# A nanobody against a DUF7341 domain from Glutamicibacter

A tryptophan sits among the charged side chains of a helix in the target, a DUF7341 domain-containing protein from Glutamicibacter. The site includes this helix, a second helical patch and a loop aspartate. All structures and binding effects here are model predictions, and experiments could tell a different story.

Target sequence: MRDLIHQLTRTHYFDGKMQESLLAQIEGAAQPDRAGGASGPTSELKVPVDVGAISIRQNIDWEARDLHYSLNGTDTGTLTSIIQAFETEQRDEWVKHLEGKLWEWANSIRSYLNPVKPPRKINQPCPACGVHLYGAEHEVALVLYCWGEDEAMLPPAEWRAQCRVCPAVWEGDQLGWLSKVLAG

Starting nanobody: QVQLVESGGGLVQAGGSLRLSCAASGFTFSILSMRWYRQAPGKEREWVAAIFVGDGSTYYADSVKGRFTISRDNAKNTVYLQMNSLKPEDTAVYYCNVTTPGGPLSLSHYWGQGTQVTVSA

Backbone model:
């Protein structure tokens, strides 16, 4: 519980770098002049209001205030102060519930700010099981997981091809083999 | 035009059972939580039980844990308090409380009028 409160409300180390609190990050994304990212010297360009960031912040605020009212009988104060007050809770069942909610809030902020692109479709039959399309929606069986955080492409060494119908997986050198088989 | 209608209170002997109901209507926002409070004569209002609508989790004050059960009918926005093994110390007016979004950074609280529960020795 303490680690999640720290990540939500304070500067912290995560994924190899120091970051602002998650609440500050989602609040920054919700501001009209800071919603979404232009990079470089032109980052001062106006951007549309980020409805998704506003919605995430607002839902966290309502849920946190509702929990604080159940625990302490009040729902006033800043969102940061409300979430930090959860650190003093010692009743085991409440600690467990709060930890679950804190995790959900942190995850919703990170997932929104660092979306992962869907895997790339490999529009050919799986060489292991022969299936091309499956399910009621005729989805492609063979896919490539090649995207990381912030919609950035992973280095090729970290790519993974997988069949969604059979257990076949190709990583590293196996991707080279797969590419030759599919080409040939 | 939000309304909370409580029912099911009454007189019961120690060791008996009662079931309270609170029907919620007229809400334009999704309900966040439903709660029961009670107030005995000469005492401050105290929290008894809560149910969180989102995940259905339930919580109880230590004094009622194991004897009282809060539950909710999702289709009717009705909350129940099943009270078993009642003691004279449970004698109080029982109040329903509901929270919804109010506006940015705020909640709206709604309270019922209360229903009397009296437990005789």
């Amino acid at each position: 519980m303490r680690d999640l409160i720290h990540q939500l409300t304070r500067t912290h180390y995560f994924d190899g770098k120091m970051q602002e609190s998650l609440l500050a990050q989602i609040e920054g994304a919700a501001q009209p002049d800071r919603a979404g990212g232009a990079s470089g010297p032109t980052s001062e360009l106006k951007v549309p209001v980020d409805v998704g960031a506003i919605s995430i912040r607002q839902n966290i605020d309502w849920e946190a205030r509702d929990l604080h009212y159940s625990l302490n009988g009040t729902d006033t104060g800043t969102l940061t102060s409300i979430i930090q007050a959860f650190e003093t809770e010692q009743r085991d069942e409440w600690v467990k519930h709060l930890e679950g909610k804190l995790w959900e809030w942190a995850n919703s902020i990170r997932s929104y700010l660092n979306p992962v692109k869907p895997p790339r479709k490999i529009n050919q039959p799986c060489p292991a099981c022969g299936v091309h399309l499956y399910g009621a929606e005729h989805e492609v069986a063979l896919v490539l997981y090649c995207w990381g955080e912030d919609e950035a492409m992973l280095p090729p060494a970290e790519w993974r091809a997988q069949c969604r119908v059979c257990p076949a997986v190709w990583e590293g050198d196996q991707l080279g083999w797969l590419s030759k088989v599919l080409a040939g | 035009q939000v309304q909370l209608v409580e029912s099911g209170g009454g007189l019961v002997q120690a060791g008996g059972s009662l079931r309270l109901s609170c029907a919620a209507s007229g809400f334009t926002f999704s309900i966040l939580s439903m709660r029961w409070y009670r107030q005995a004569p000469g005492k401050e209002r105290e929290w008894v039980a809560a149910i969180f609508v989102g995940d259905g989790s339930t919580y109880y004050a230590d004094s009622v844990k194991g004897r009282f059960t809060i539950s909710r009918d999702n289709a009717k926005n009705t909350v129940y308090l099943q009270m078993n093994s009642l003691k004279p110390e449970d004698t109080a007016v029982y109040y329903c409380n509901v929270t919804t979004p109010g506006g940015p950074l705020s909640l709206s609280h709604y309270w019922g009028q209360g229903t009397q529960v009296t437990v005789s020795a």

Numbering is sequential along each chain, with no antibody scheme. The nanobody's CDR3 lies against that tryptophan, Trp62, while CDR1 meets target Asp66 and CDR2 covers target Trp94. Every substitution is in the nanobody, and each mutant is built on and compared with the baseline, the best design so far.

## CDR3 and the edges of the site

With His109→Ile in CDR3, predicted affinity is higher. The histidine packs against target Tyr69 and hydrogen-bonds to target Asp75. Isoleucine keeps only the packing, but binder Thr99 now reaches Tyr69 and the backbone of binder Leu107 bonds to Asp75. A nonpolar neighbour seems to suit the ring, although binder Arg35 loses its bond to the target's Asp66 backbone. This becomes the baseline.

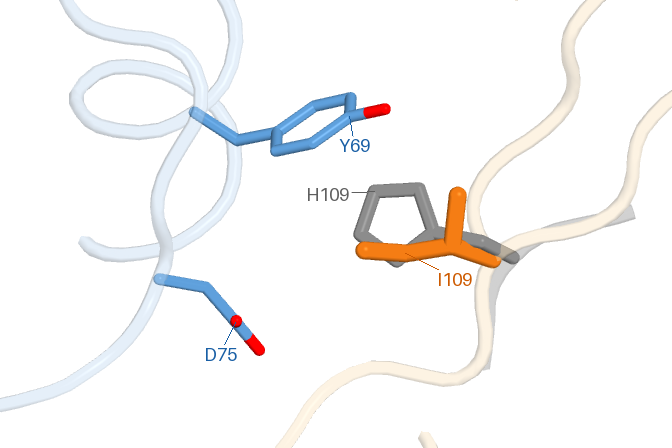
His109→Ile beside target Tyr69 and Asp75, with the old side chain gray, the new one orange and target residues blue. In every panel, a dashed line is a polar contact in that particular model; the text goes by what most predictions agree on, which may be fewer bonds.

The CDR3 mutant Pro101→Met is predicted to bind far more weakly and is dropped. Both residues rest against target Trp62, so the contacts do not explain the loss.

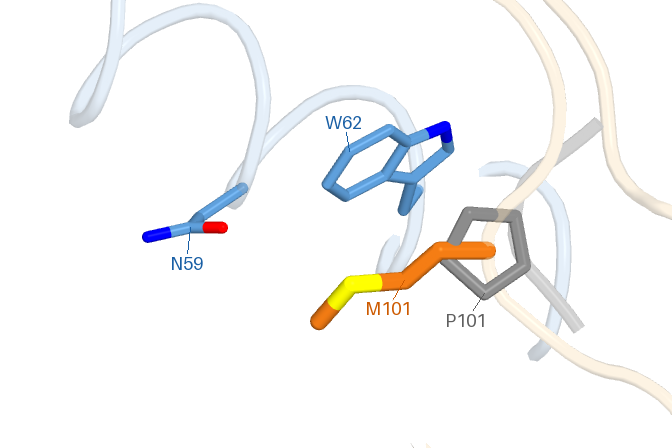
Pro101→Met near target Asn59 and Trp62.

Gly54→Arg in CDR2 with Leu105→Asn in CDR3 makes the modelled interaction stronger. Where glycine has no steady contact, arginine forms salt bridges with target Glu63 and Glu104, despite the like charge of target Lys101 nearby. Position 105 keeps its backbone bond to target Arg65, and binder Arg35 regains its lost bond. Charge pairing is a plausible cause, but neither substitution is tested alone. Both are carried forward.

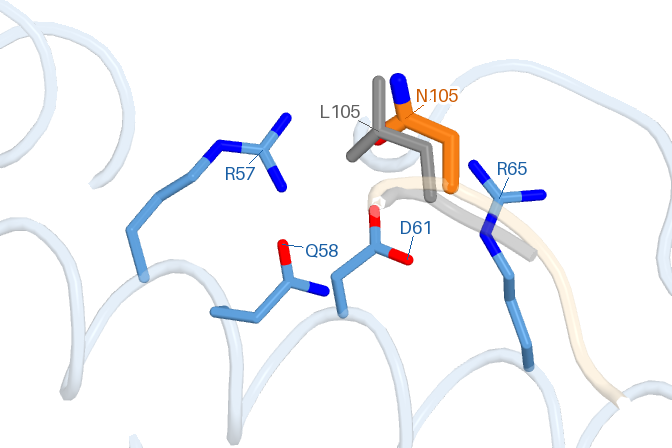
Leu105→Asn among target Arg57, Gln58, Asp61 and Arg65.

Gly102→Asp in CDR3 ranks worse and is discarded. The glycine only grazes target Trp62, and aspartate finds no steady partner. Binder Asn105 gains contact with target Asp61, but binder Arg54 loses target Glu104 and the binder's Pro104 backbone loses its bond to target Gln58. The loop may need glycine's flexibility here.

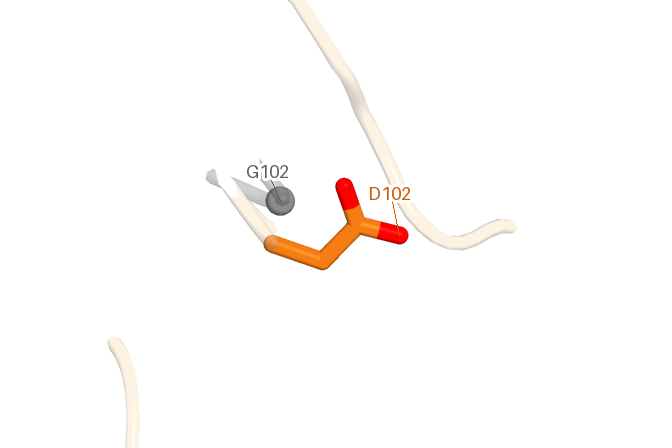
Gly102→Asp, with no target residue close enough to be drawn.

Next door, Gly103→Asn leaves predicted affinity about the same. The hydrogen bond to target Trp62 comes from the backbone and survives, though binder Pro104 again lets go of target Gln58. The baseline keeps glycine.

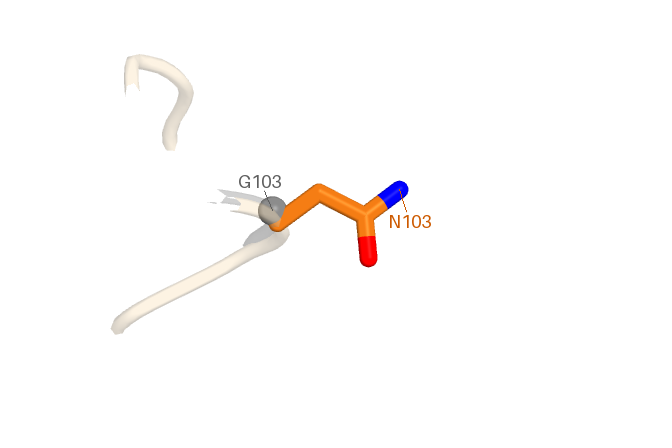
Gly103→Asn, with no target residue near enough to appear.

## Around the target's Asp66 and Asp75

The CDR1 mutant Leu32→Phe with Ser33→Ala ranks far worse and is set aside. In the baseline, the leucine packs against target Asp66 and the serine hydrogen-bonds to it. The mutant cannot be placed reliably, so its contacts are unknown. The added bulk, the missing hydroxyl or both could be responsible.

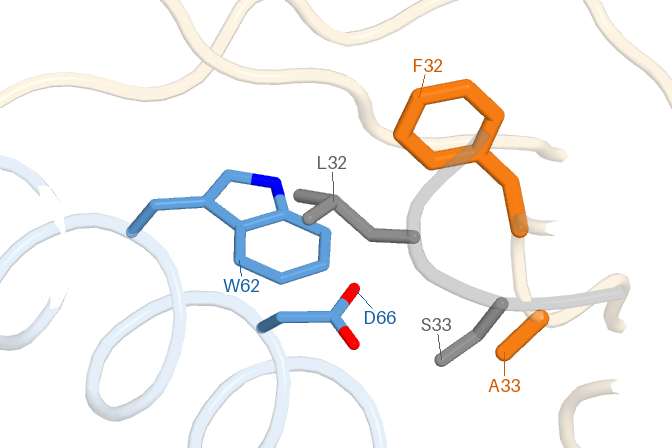
Leu32→Phe and Ser33→Ala by target Trp62 and Asp66.

Under Gly102→Asn with Ile109→Thr, the modelled interface deteriorates sharply. Asn102 has no steady contact. Thr109 still touches target Tyr69, but binder Asn97 loses its hydrogen bond to that residue and binder Thr99 its packing there. A smaller, polar side chain may support this cluster poorly, though replacing Gly102 could also contribute. Neither is kept.

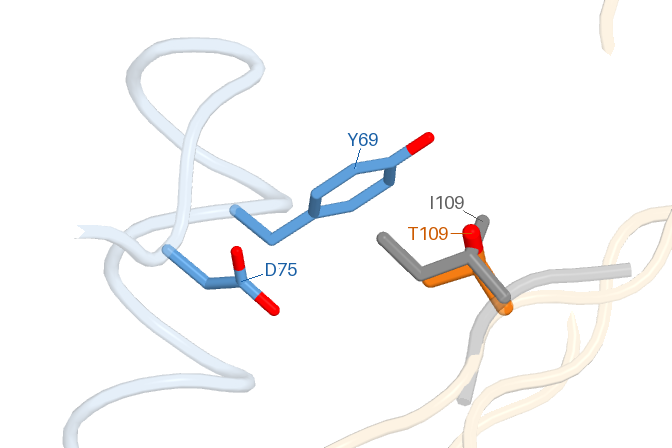
Ile109→Thr next to target Tyr69 and Asp75.

Asn105→Asp with Leu107→Glu lowers predicted affinity greatly, leaving the baseline unchanged. Asn105 bonds through its backbone to target Arg65, while Leu107 nestles among target Trp62, Arg65, Asp66 and Asp75. The mutant has no dependable binding geometry. Plausibly, the new carboxylates are repelled by the aspartates on this face of the target.

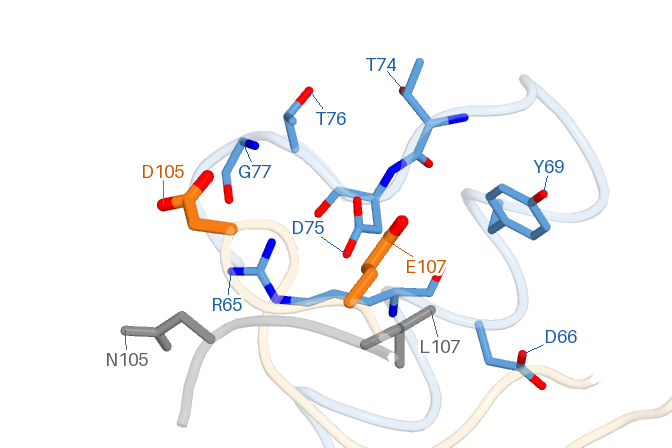
Leu107→Glu and Asn105→Asp laid onto the earlier design's pose, near target Arg65, Asp66, Tyr69 and Asp75.

Ser106→Asp with Ile109→Pro is predicted to bind much more weakly and is not retained. Position 106 loses its backbone bond to target Trp62 and puts a negative charge near target Asp75. Proline still meets target Tyr69 but restricts the backbone. Repulsion and loop strain are both possible causes.

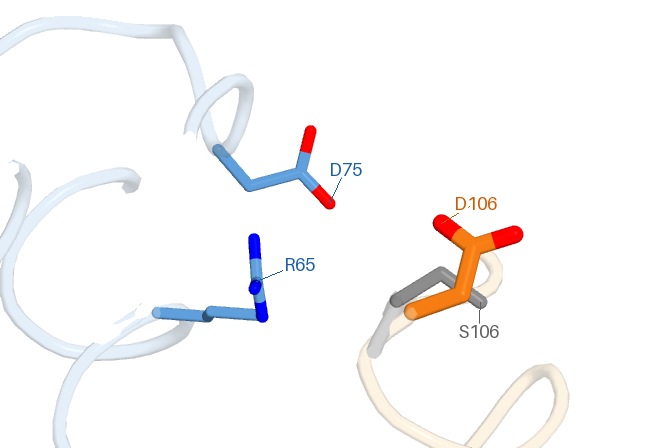
Ser106→Asp near target Arg65 and Asp75.

## The Trp94 patch and the central helix

For Phe52→Ala in CDR2, the modelled interaction gets far weaker. The phenylalanine lies against target Leu67 and Trp94, and without it no trustworthy pose emerges. A methyl group presumably cannot fill this hydrophobic space between the helices. Phe52 stays.

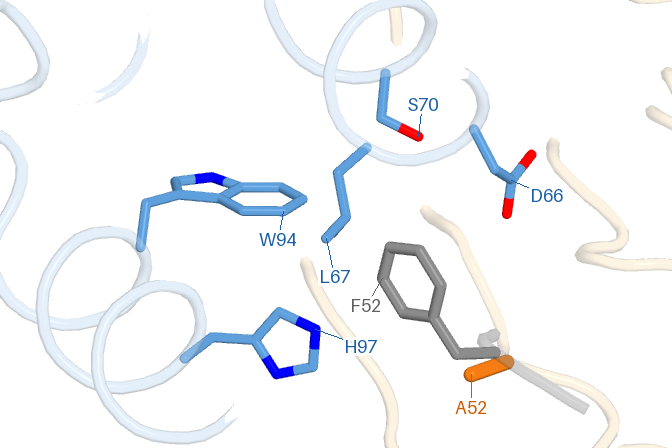
Phe52→Ala laid onto the earlier design's pose, by target Asp66, Leu67, Ser70, Trp94 and His97.

Asn105→Leu with Ile109→Asn ranks far worse and goes no further. Leucine keeps the backbone bond to target Arg65 and adds packing on target Asp61. Asn109 touches target Tyr69, but binder Asn97 and Thr99 lose hold of it, and binder Leu32 leaves target Asp66. The Tyr69 losses echo the Thr109 mutant, suggesting that polarity at 109 is costly, although both mutants carry another substitution.

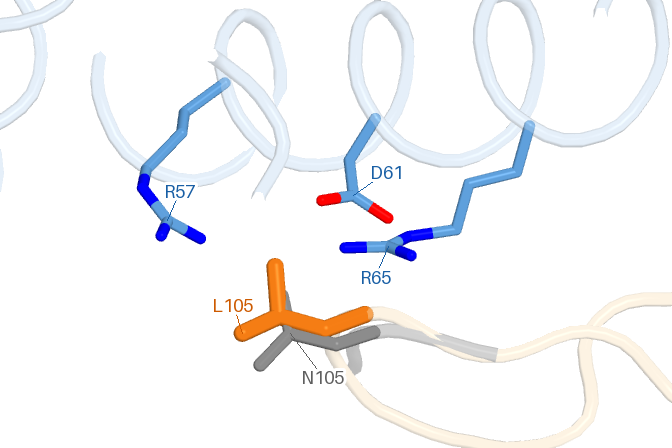
Asn105→Leu near target Arg57, Asp61 and Arg65.

Predicted affinity is far lower for Tyr59→Leu in CDR2 with Leu107→Asp in CDR3. Leu59 preserves packing on target Glu93, Trp94 and His97 but cannot hydrogen-bond to His97. Asp107 loses all the leucine's steady contacts, and neighbouring binder residues lose links to target Tyr69 and Trp62. That wider disruption points toward position 107, without isolating it. The baseline stands.

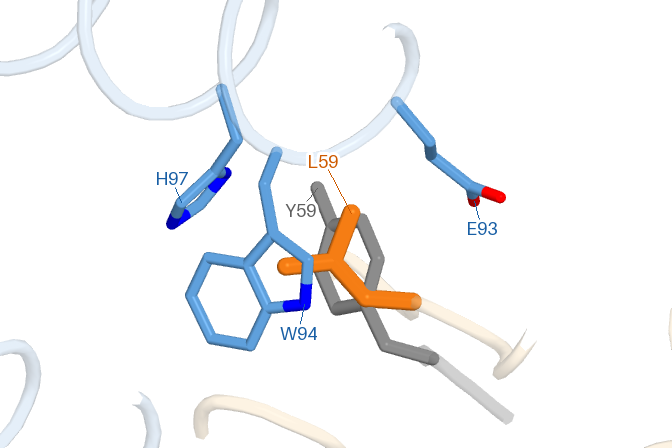
Tyr59→Leu against target Glu93, Trp94 and His97.

Leu32→Thr in CDR1 makes the modelled interface deteriorate markedly, so leucine remains. Threonine still contacts target Asp66, yet binder Asn97 and Thr99 disengage from target Tyr69, and binder Asp55 comes near the like-charged target Glu104. Leucine's size and shape may help seat the surrounding loops.

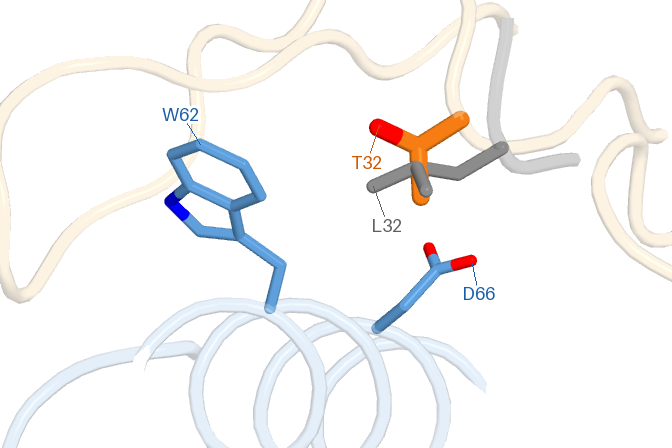
Leu32→Thr beside target Trp62 and Asp66.

Tyr59→Met with Pro101→Gln is predicted to bind more tightly. Methionine packs on target Glu93 and Trp94 and gives up target His97, which binder Phe52 now touches. Glutamine, like proline, lies against target Trp62. Binder Asn105 gains a backbone bond to target Gln58 and packing on target Asp61, while binder Pro104 and Leu107 lose backbone bonds. The tyrosine's hydrogen bond appears dispensable, but the gain cannot be assigned to either substitution. Both enter the baseline.

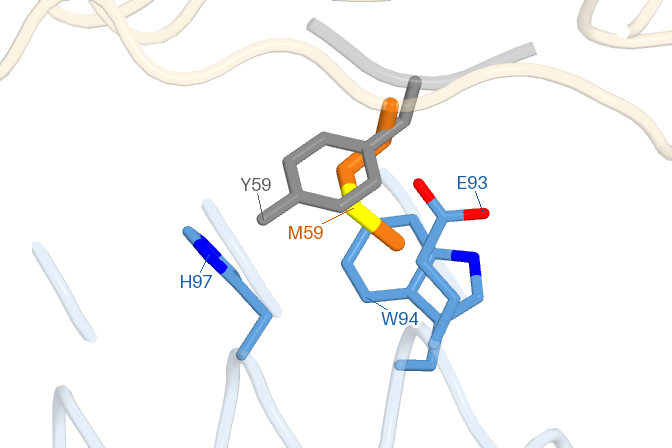
Tyr59→Met facing target Glu93, Trp94 and His97.

## The flanks of Trp62 and His97

Ser106→His ranks about level with the baseline, which keeps serine. Histidine preserves the backbone bond to target Trp62, unlike the earlier aspartate, suggesting that this position tolerates bulk more readily than negative charge.

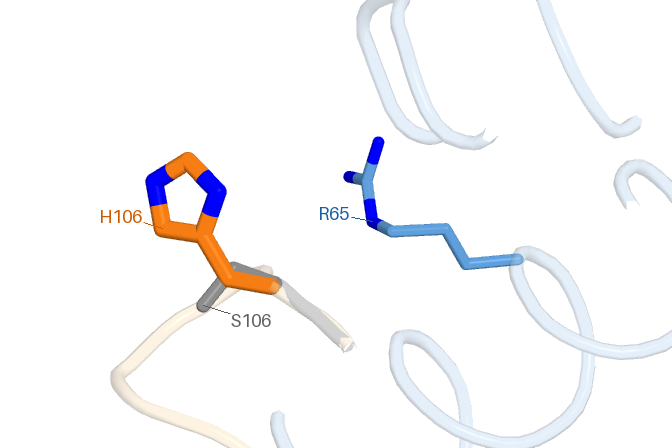
Ser106→His near target Arg65.

With Ser57→Tyr in CDR2 and Asn97→Val in CDR3, the modelled interaction gets weaker. Tyrosine packs against target His97, which serine only brushes, but binder Phe52 loses that contact. Valine cannot make the asparagine's hydrogen bond to target Tyr69, and binder Arg35 loses its bond to the target's Asp66 backbone. The new packing apparently fails to repay these losses, and neither substitution is adopted.

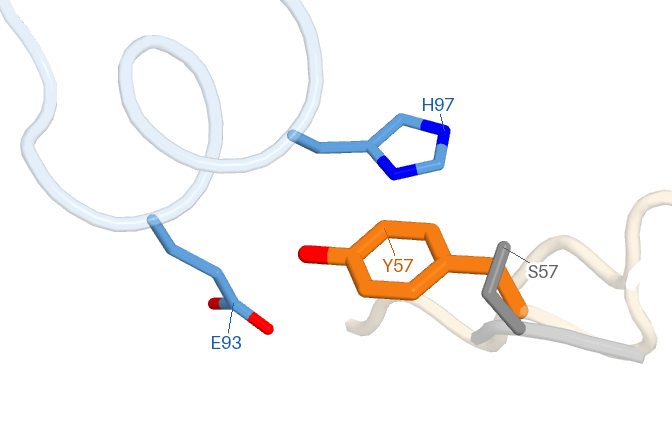
Ser57→Tyr beside target Glu93 and His97.

Asn105→Arg with Ile109→Val leaves predicted affinity essentially unchanged. Arginine forms a salt bridge with target Asp61 but gives up hydrogen bonds to target Arg57 and Gln58, and sits near Arg57's positive charge. Valine maintains nonpolar packing on target Tyr69, and binder Pro104 and Leu107 recover their backbone bonds. Gains and losses may cancel. The baseline is retained.

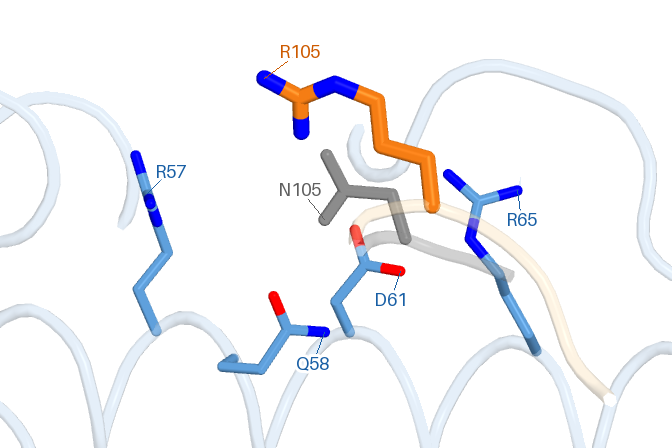
Asn105→Arg among target Arg57, Gln58, Asp61 and Arg65.

Gln101→Tyr is predicted to bind more weakly, so glutamine stays. Either residue packs on target Trp62. With tyrosine, binder Leu107 regains its backbone bond to target Asp75, but binder Asn105 loses its hold on target Gln58 and Asp61. Given methionine's earlier result, a larger nonpolar surface seems no advantage here.

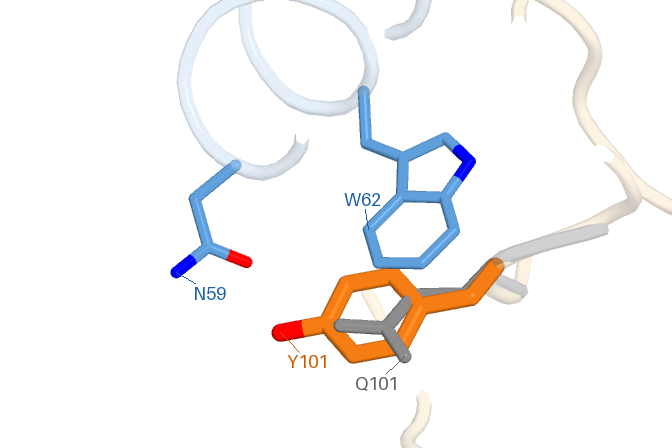
Gln101→Tyr near target Asn59 and Trp62.

## The whole interface

The best design carries Gly54→Arg, Tyr59→Met, Pro101→Gln, Leu105→Asn and His109→Ile. It ranks far better than the starting nanobody, and its interface is modelled with confidence.

Final nanobody: QVQLVESGGGLVQAGGSLRLSCAASGFTFSILSMRWYRQAPGKEREWVAAIFVRDGSTMYADSVKGRFTISRDNAKNTVYLQMNSLKPEDTAVYYCNVTTQGGPNSLSIYWGQGTQVTVSA

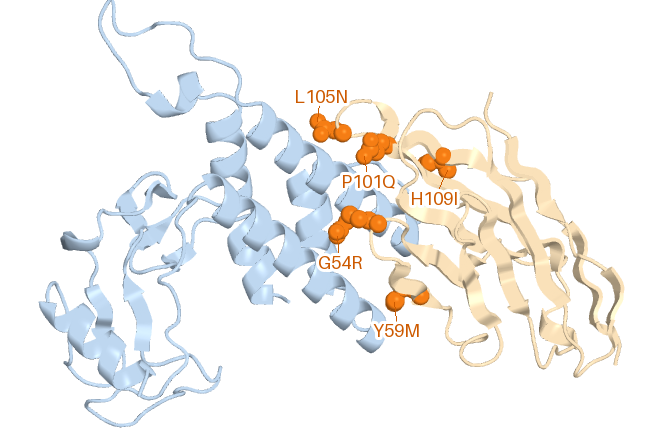
The final complex, with the target pale blue, the binder pale orange and side chains that differ from the start as orange spheres.

The predictions favor a hydrophobic framework of contacts: binder Phe52 against target Leu67 and Trp94, Leu107 beside target Trp62, and a branched nonpolar residue at 109 against target Tyr69. Around target Asp66 they favor keeping binder Leu32 and the polar partners Ser33, Arg35 and Thr99, with Asn97 bonding to target Tyr69.

At the edges, the favored design sets binder Arg54 against target Glu63 and Glu104, Met59 on target Trp94, Gln101 on target Trp62 and Asn105 by target Arg57, though these arrived in pairs and their separate worth is unknown. Binder positions 103 and 106 bond through the backbone and allow some variation.

The predictions argue against shrinking binder Phe52 or Leu32, replacing Gly102, placing methionine or tyrosine at 101, and using a polar residue or proline at 109. They also argue against adding acidic side chains along CDR3: every mutant that does so ranks worse, as might be expected opposite the target's Asp61, Asp66 and Asp75.